# An antibody Fv against a Psychrobacter OmpA family protein

The target, an OmpA family protein from an unclassified Psychrobacter (possibly a single domain): MIKLNPCCQIRRYYNLGDKPVTITGHTDNVGNPTANLALSNDRAEAVKQYLIGRNIDATRLSTTGKGDADPIASNDNEEGRTRNRRIEFTLEE

The starting Fv, heavy and light variable domains: VH: EVQLQQSGTVLARPGASVKMSCEASGYSSTLVQLHWVKQRPGQGLEWIGAIDLEDGYTSYIQKFKGKAKLTAVTSTTSVYMELSSLTNEDSAVYYCTLEDYFESKYYWGQGTLVTVSA VL: EIVLTQSPVTLSVTPGDSVSLSCRASRDIMDFLHWFQQTSHESPRLLIKYATTRESGIPSRFSGSGSGTDFTLSINSVETEDFGMYFCQQTFSMPRTFGGGTKLEIK

Predicted starting complex, target first:
Amino acid sequence: MIKLNPCCQIRRYYNLGDKPVTITGHTDNVGNPTANLALSNDRAEAVKQYLIGRNIDATRLSTTGKGDADPIASNDNEEGRTRNRRIEFTLEE
Amino acid sequence: EVQLQQSGTVLARPGASVKMSCEASGYSSTLVQLHWVKQRPGQGLEWIGAIDLEDGYTSYIQKFKGKAKLTAVTSTTSVYMELSSLTNEDSAVYYCTLEDYFESKYYWGQGTLVTVSA
Amino acid sequence: EIVLTQSPVTLSVTPGDSVSLSCRASRDIMDFLHWFQQTSHESPRLLIKYATTRESGIPSRFSGSGSGTDFTLSINSVETEDFGMYFCQQTFSMPRTFGGGTKLEIK
Repeated sequence: MIKLNPCCQIRRYYNLGDKPVTITGHTDNVGNPTANLALSNDRAEAVKQYLIGRNIDATRLSTTGKGDADPIASNDNEEGRTRNRRIEFTLEE
Repeated sequence: EVQLQQSGTVLARPGASVKMSCEASGYSSTLVQLHWVKQRPGQGLEWIGAIDLEDGYTSYIQKFKGKAKLTAVTSTTSVYMELSSLTNEDSAVYYCTLEDYFESKYYWGQGTLVTVSA
Repeated sequence: EIVLTQSPVTLSVTPGDSVSLSCRASRDIMDFLHWFQQTSHESPRLLIKYATTRESGIPSRFSGSGSGTDFTLSINSVETEDFGMYFCQQTFSMPRTFGGGTKLEIK
């Protein structure tokens, strides 16, 4: 059973005007890179669909996955791997 | 295994209110919403509204604003729908559904039959 | 509110026939269109999500196509268990809406 970690981060984007937002998914390095890329894309899409359900205009939202390519912490321990399993939001200009 | 258990059949008189429940279990994601859908005998499906299980955020289609009220208990897997000012037009089966965005899955309860008659 | 118009209202066929069911949206909804089946008085079940993706456990004779405003559910070689109601639903924007349904019945 896997809990999505990004729900609390999502709240910050419920009320951000009408600017375009890119949703980027990330994984830790457990598993193979191709599966991690697919997983990161699926997570970004899940967040997009959830935000639409929160009445965010679908045309504002773009998704991409980075798999395990962009760590922000060490993958050598569970604390770091947890931080790498994340969703990032980028406002577009 | 996701399961949605709905409360039993309701017999009500016009002008009354009814409150029905949907108990959701077995889902693993925090990205879920619970929706309510009406189906009158021999007719299609009508979306009523949704409630976010995380914080109780609700949305309704205009026809059901003021008619339906969705609530959830903050620590719970139980959701309630109250229908007020019942008329014969409210006689229907009411489904709860769970949308799990992470799994891209959509689950249906067994339905609650509401019959409104004088 | 986004209106979904399903056609035909009723489709009478013989097992083995291939059929197409139409759903047309009142505005561009990209691929946020899903198909549900309801046989007998049971709860509906998801067949196709996001216009083209078959749900796990759904037979390969079911397929979906389209994007934007025009969507099609195809059933290749209808089987006896396929008779019933078919509904489309959009999740592009709130409120969610359903089409009026197509009844697939035995000729």

The site centres on the target helix running through R43, A46, Q49, Y50, G53 and R54, flanked by L4 and A58. Binder residues are marked heavy or light, and numbering runs sequentially along each chain. All structures and outcomes here are computed predictions, not laboratory measurements. Each mutant is compared with the parent, the best design so far, and its substitutions are kept only if it improves on that parent.

## Around the target helix

Heavy S28 grazes target K3, and heavy Y101 lies against target Q49 and Y50. Does heavy S28T+Y101R strengthen binding? No, predicted binding gets far weaker. No reliable pose emerges. Losing the aromatic ring against the helix is a likely cause, though the substitutions are not separated.

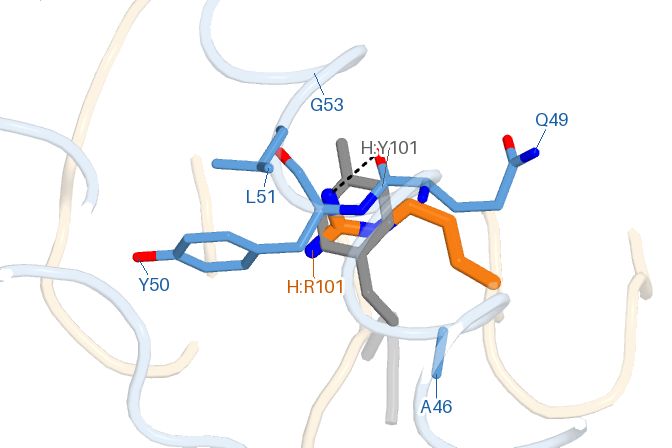
Heavy Y101R beside target Q49 and Y50, with the old side chain gray, the new one orange and target residues blue. The close-ups each come from a single predicted structure, whose polar contacts are dashed; the discussion ignores those that don't recur across predictions.

Heavy D55 forms a salt bridge with target R54, and heavy F102 rests on target L4 and R43. Does heavy D55G+F102N hurt binding? Yes, predicted binding suffers badly. The Fv cannot be placed with confidence, plausibly because a charge pair and a hydrophobic contact disappear together.

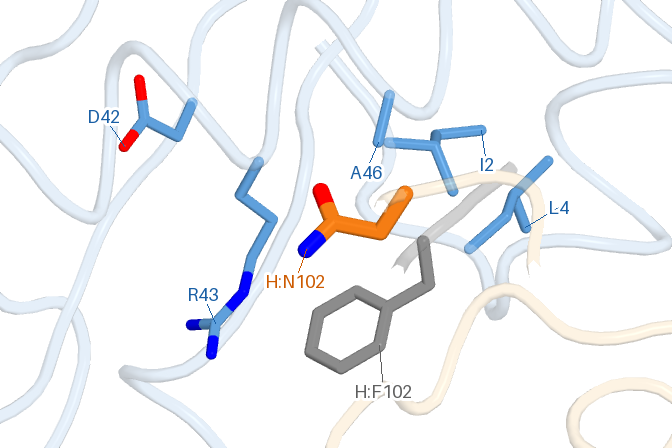
Heavy F102N near target L4, R43 and A46.

Light M94 sits against target G53. Is light M94I going to bind worse? No, about equally in the prediction. Isoleucine still covers G53, which may be why little changes. Heavy Y101 gains contact with target A46, while heavy Q33 loses its hydrogen bond to the G53 backbone.

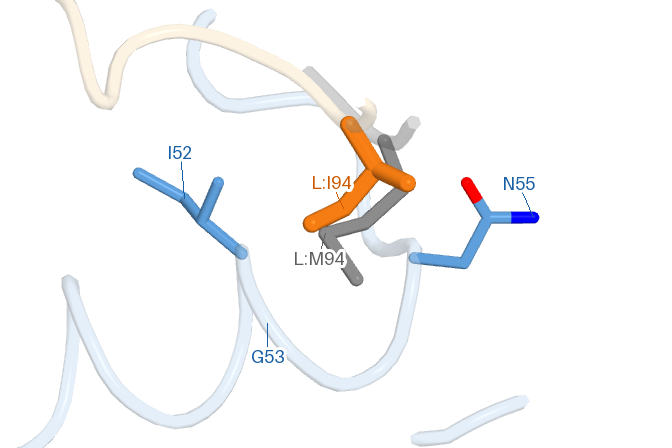
Light M94I beside target I52, G53 and N55.

Heavy L31 nestles among target L4, A46, V47 and Y50, while heavy D55 pairs with target R54. Does heavy L31N+D55I strengthen binding? No, computed binding is much weaker. There is no dependable pose. Either mismatch could be responsible: a polar amide in a hydrophobic patch, or a hydrocarbon facing a positive charge.

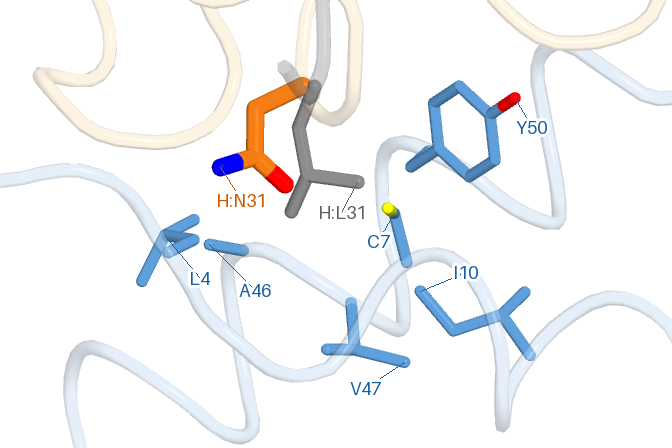
Heavy L31N laid onto the parent's pose, near target L4, A46, V47 and Y50.

Heavy Q33 touches target G53 and hydrogen-bonds to its backbone. Does heavy Q33L hurt binding? No, it is actually predicted to help, and this mutant becomes the parent. Leucine stays against G53 without the hydrogen bond. Heavy D52 now presses on target R54 and light M94 on target N55, so the gain may come from a closer fit nearby.

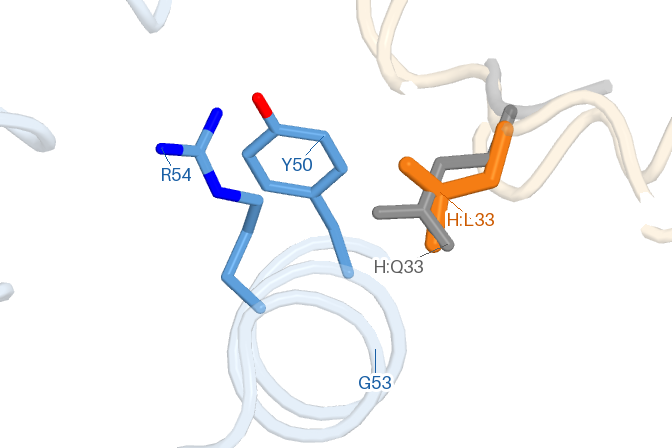
Heavy Q33L beside target Y50, G53 and R54.

## Heavy CDR1 and CDR2

Heavy D52 lies against target Y50 and R54, with a hydrogen bond to the first and a salt bridge to the second. Is heavy D52H going to bind worse? Yes, worse by prediction. Histidine keeps the packing but neither polar interaction, and heavy L33 leaves target G53. Heavy E54 takes over both polar interactions, apparently without making up the loss.

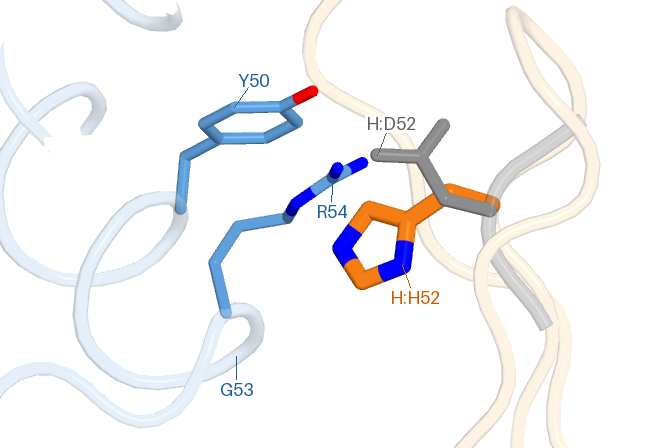
Heavy D52H beside target Y50, G53 and R54.

In this parent, heavy L31 contacts target P6 and Y50, and light F92 covers target A58. Does heavy L31V + light F92Q strengthen binding? No, predicted binding drops sharply. Valine reaches target L4 and Y50, while glutamine finds no lasting contact. Reduced hydrophobic cover probably matters, but neither substitution can be blamed alone.

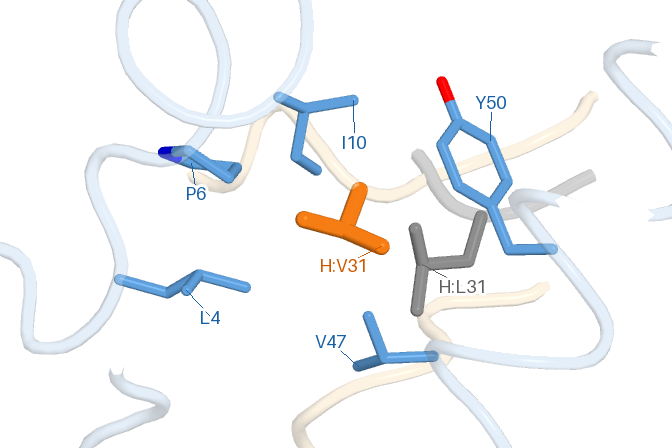
Heavy L31V near target L4, P6 and Y50.

Light R96 only brushes target G53, while heavy L31 rests on target P6 and Y50. Does heavy L31V + light R96M hurt binding? Yes, modelled binding suffers greatly. No trustworthy pose results. Valine's recurrence casts suspicion on the shorter side chain, although it is never tested alone.

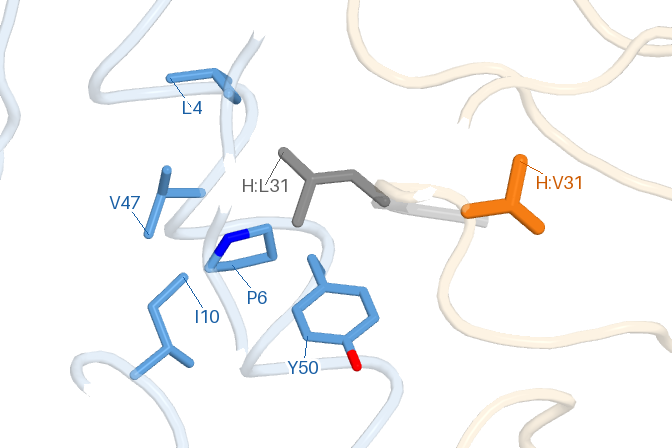
Heavy L31V laid onto the parent's pose, near target L4, P6 and Y50.

Heavy S28 makes glancing contact with target K3. Is heavy S28N going to bind worse? No, it is expected to bind about equally. Asparagine has no persistent partner, suggesting that this edge position contributes little.

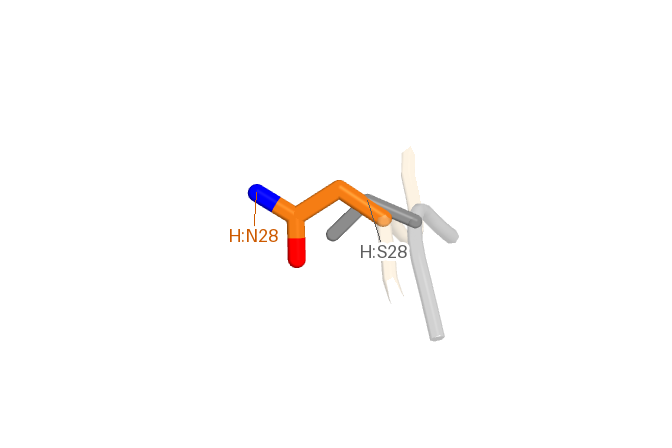
Heavy S28N, with no target residue close enough to draw.

Does heavy L31F, enlarging the side chain against target P6 and Y50, strengthen binding? No, predicted binding gets weaker. The ring keeps those contacts and adds target I10 and V47, but light M94 loses target N55. The added bulk may disturb how the rest of the Fv sits.

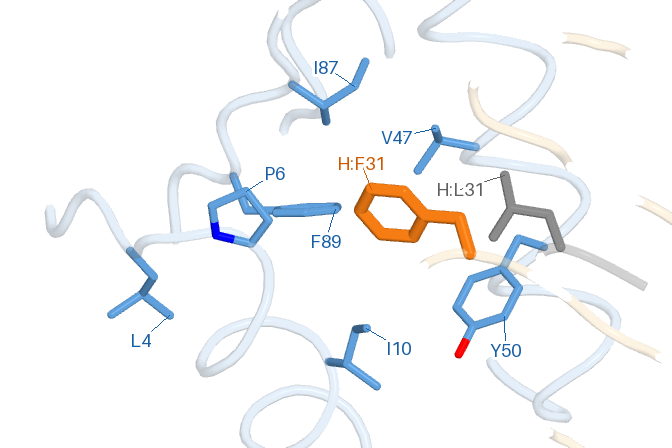
Heavy L31F among target P6, I10, V47 and Y50.

Heavy L33 rests on target G53. Does heavy L33N hurt binding? No, the computed effect is essentially neutral. Asparagine only skims target Y50, and the packing gained with leucine disappears. However, heavy Y57 hydrogen-bonds to target N55, while heavy F102 meets target R85 and bonds through its backbone to target R43. These contacts may compensate, so position 33 need not be hydrophobic.

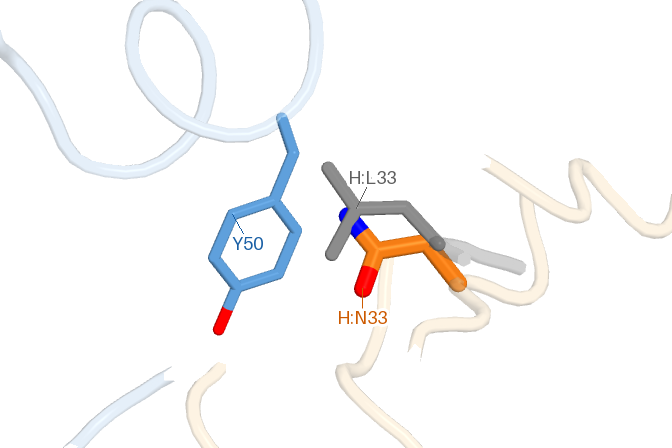
Heavy L33N near target Y50, with the parent laid onto the new pose.

Heavy D55 forms salt bridges with target R11 and R54 in this parent. Is heavy D55F going to bind worse? Yes, far worse in the prediction. No convincing pose is found, probably because a neutral ring cannot replace a carboxylate between arginines.

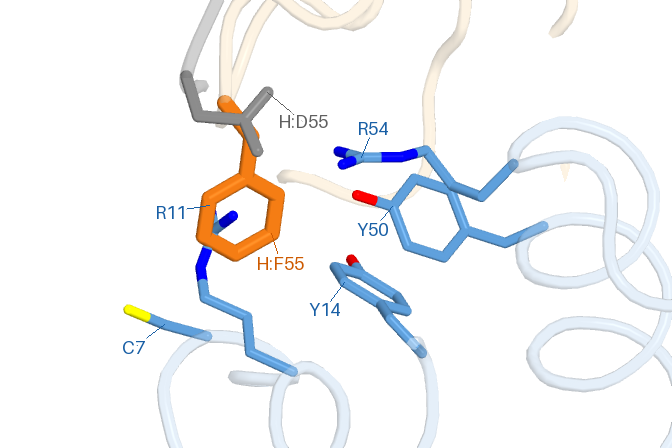
Heavy D55F laid onto the parent's pose, near target R11, Y14 and R54.

Does heavy D55Y, replacing that same partner of target R11 and R54, strengthen binding? No, modelled binding is far weaker. The pose is again uncertain. A hydroxyl does not rescue the ring, suggesting a need for negative charge, compact size or both.

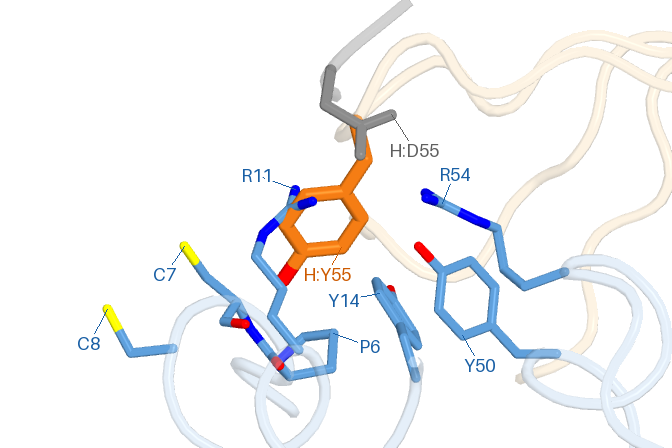
Heavy D55Y laid onto the parent's pose, near target R11, Y14 and R54.

## The light chain loops and the rim

Light T91 grazes target Q49 and I52, and light M94 lies against target G53 and N55. Does light T91V+M94Q hurt binding? No, it helps predicted binding, and this mutant becomes the parent. Glutamine hydrogen-bonds to the G53 backbone, stays against N55 and bonds to it through its own backbone. Valine only brushes I52.

Elsewhere, heavy T30 gains a hydrogen bond to the target L4 backbone, and heavy L33 replaces heavy D52 in packing against target Y50. The new hydrogen bonds offer a plausible explanation, but the credit belongs to the pair of substitutions.

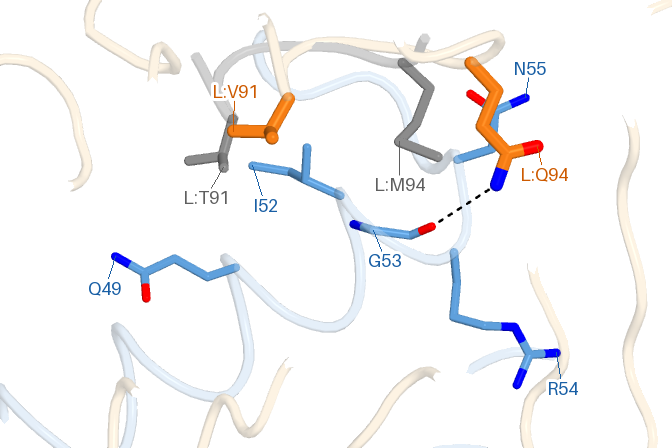
Light T91V+M94Q near target Q49, I52, G53 and N55.

Heavy Y101 covers target Q49 and Y50, and light F92 covers target A58. Is heavy Y101P + light F92Q going to bind worse? Yes, it is predicted to be much worse. The pose shifts: proline meets target A46, the new glutamine merely skims target I52 and A58, and light Q94 loses target N55. Fresh contacts with target V47, K48 and Y50 apparently cannot offset the loss of both rings, and proline may also distort its loop.

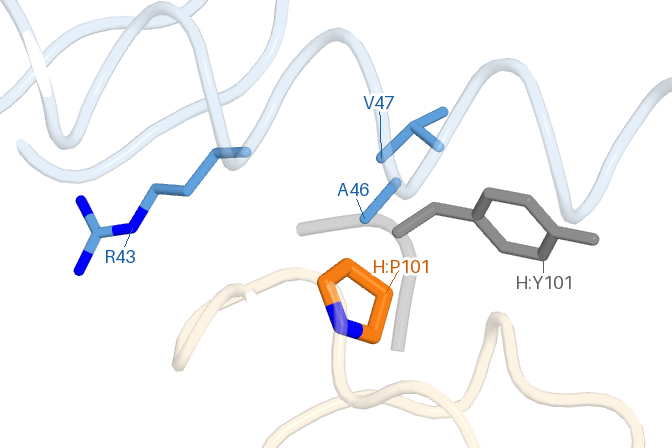
Heavy Y101P near target R43, A46 and V47, with the parent laid onto the new pose.

Light F32 contacts target I52 and A58, whereas light P95 has no stable target contact. Does light F32L+P95Y strengthen binding? No, predicted binding stays about the same. Leucine touches only lightly, and tyrosine finds no steady partner. The Fv shifts, losing the hydrogen bonds from heavy T30 to target L4 and from light Q94 to target N55. New heavy chain packing against target D42, A46 and Y50 may balance this.

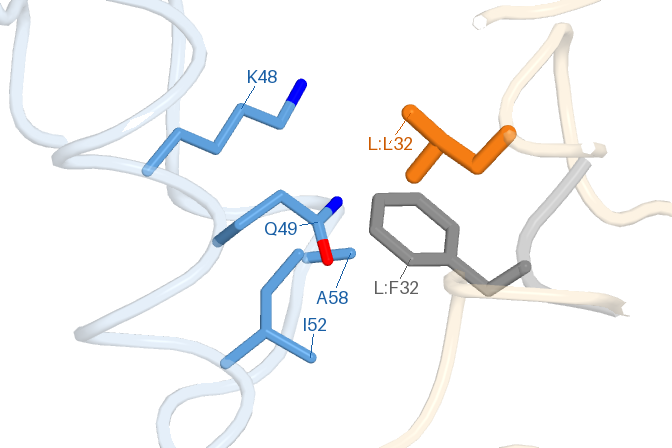
Light F32L near target K48, Q49, I52 and A58.

Heavy T30 hydrogen-bonds to the backbone of target L4. Does heavy T30R hurt binding? No, it is essentially neutral in the prediction. Arginine loses that bond and just grazes target Y50, so the bond seems dispensable.

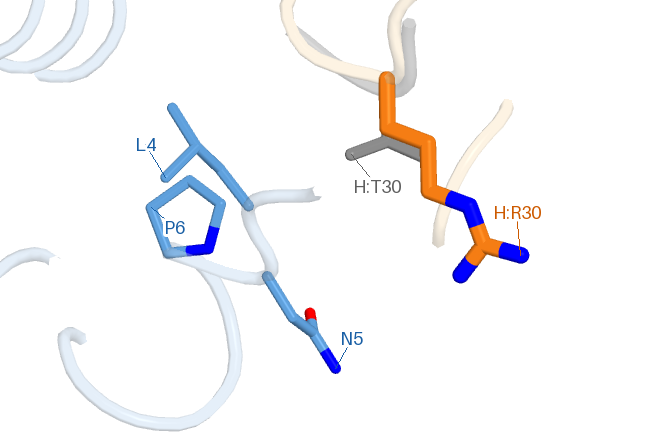
Heavy T30R near target L4, N5 and P6.

## The whole interface

The best design carries heavy Q33L and light T91V+M94Q. It is predicted to bind far better than the start, with moderate confidence in the modelled interface.

Its sequence: VH: EVQLQQSGTVLARPGASVKMSCEASGYSSTLVLLHWVKQRPGQGLEWIGAIDLEDGYTSYIQKFKGKAKLTAVTSTTSVYMELSSLTNEDSAVYYCTLEDYFESKYYWGQGTLVTVSA VL: EIVLTQSPVTLSVTPGDSVSLSCRASRDIMDFLHWFQQTSHESPRLLIKYATTRESGIPSRFSGSGSGTDFTLSINSVETEDFGMYFCQQVFSQPRTFGGGTKLEIK

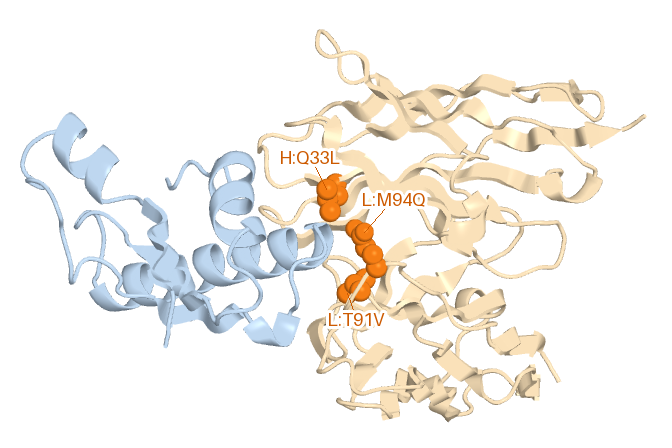
The final complex, with the target pale blue, the binder pale orange and side chains that differ from the start as orange spheres.

The predictions favor aspartates at heavy 52 and 55, facing target R54, and a medium-sized hydrophobic leucine at heavy 31, in the patch around target L4, P6 and Y50. Near target G53 and N55, they favor leucine over glutamine at heavy 33, with asparagine about as good as leucine, and light Q94 together with V91. Aromatic rings at heavy 101, heavy 102 and light 92 look worth keeping, though that evidence comes only from paired substitutions. Heavy 28 and 30 appear more tolerant.

Avoid removing the acids that face R54, enlarging heavy 31, and probably also shrinking it or making it polar. Extra contacts at one position are no guarantee of better predicted binding.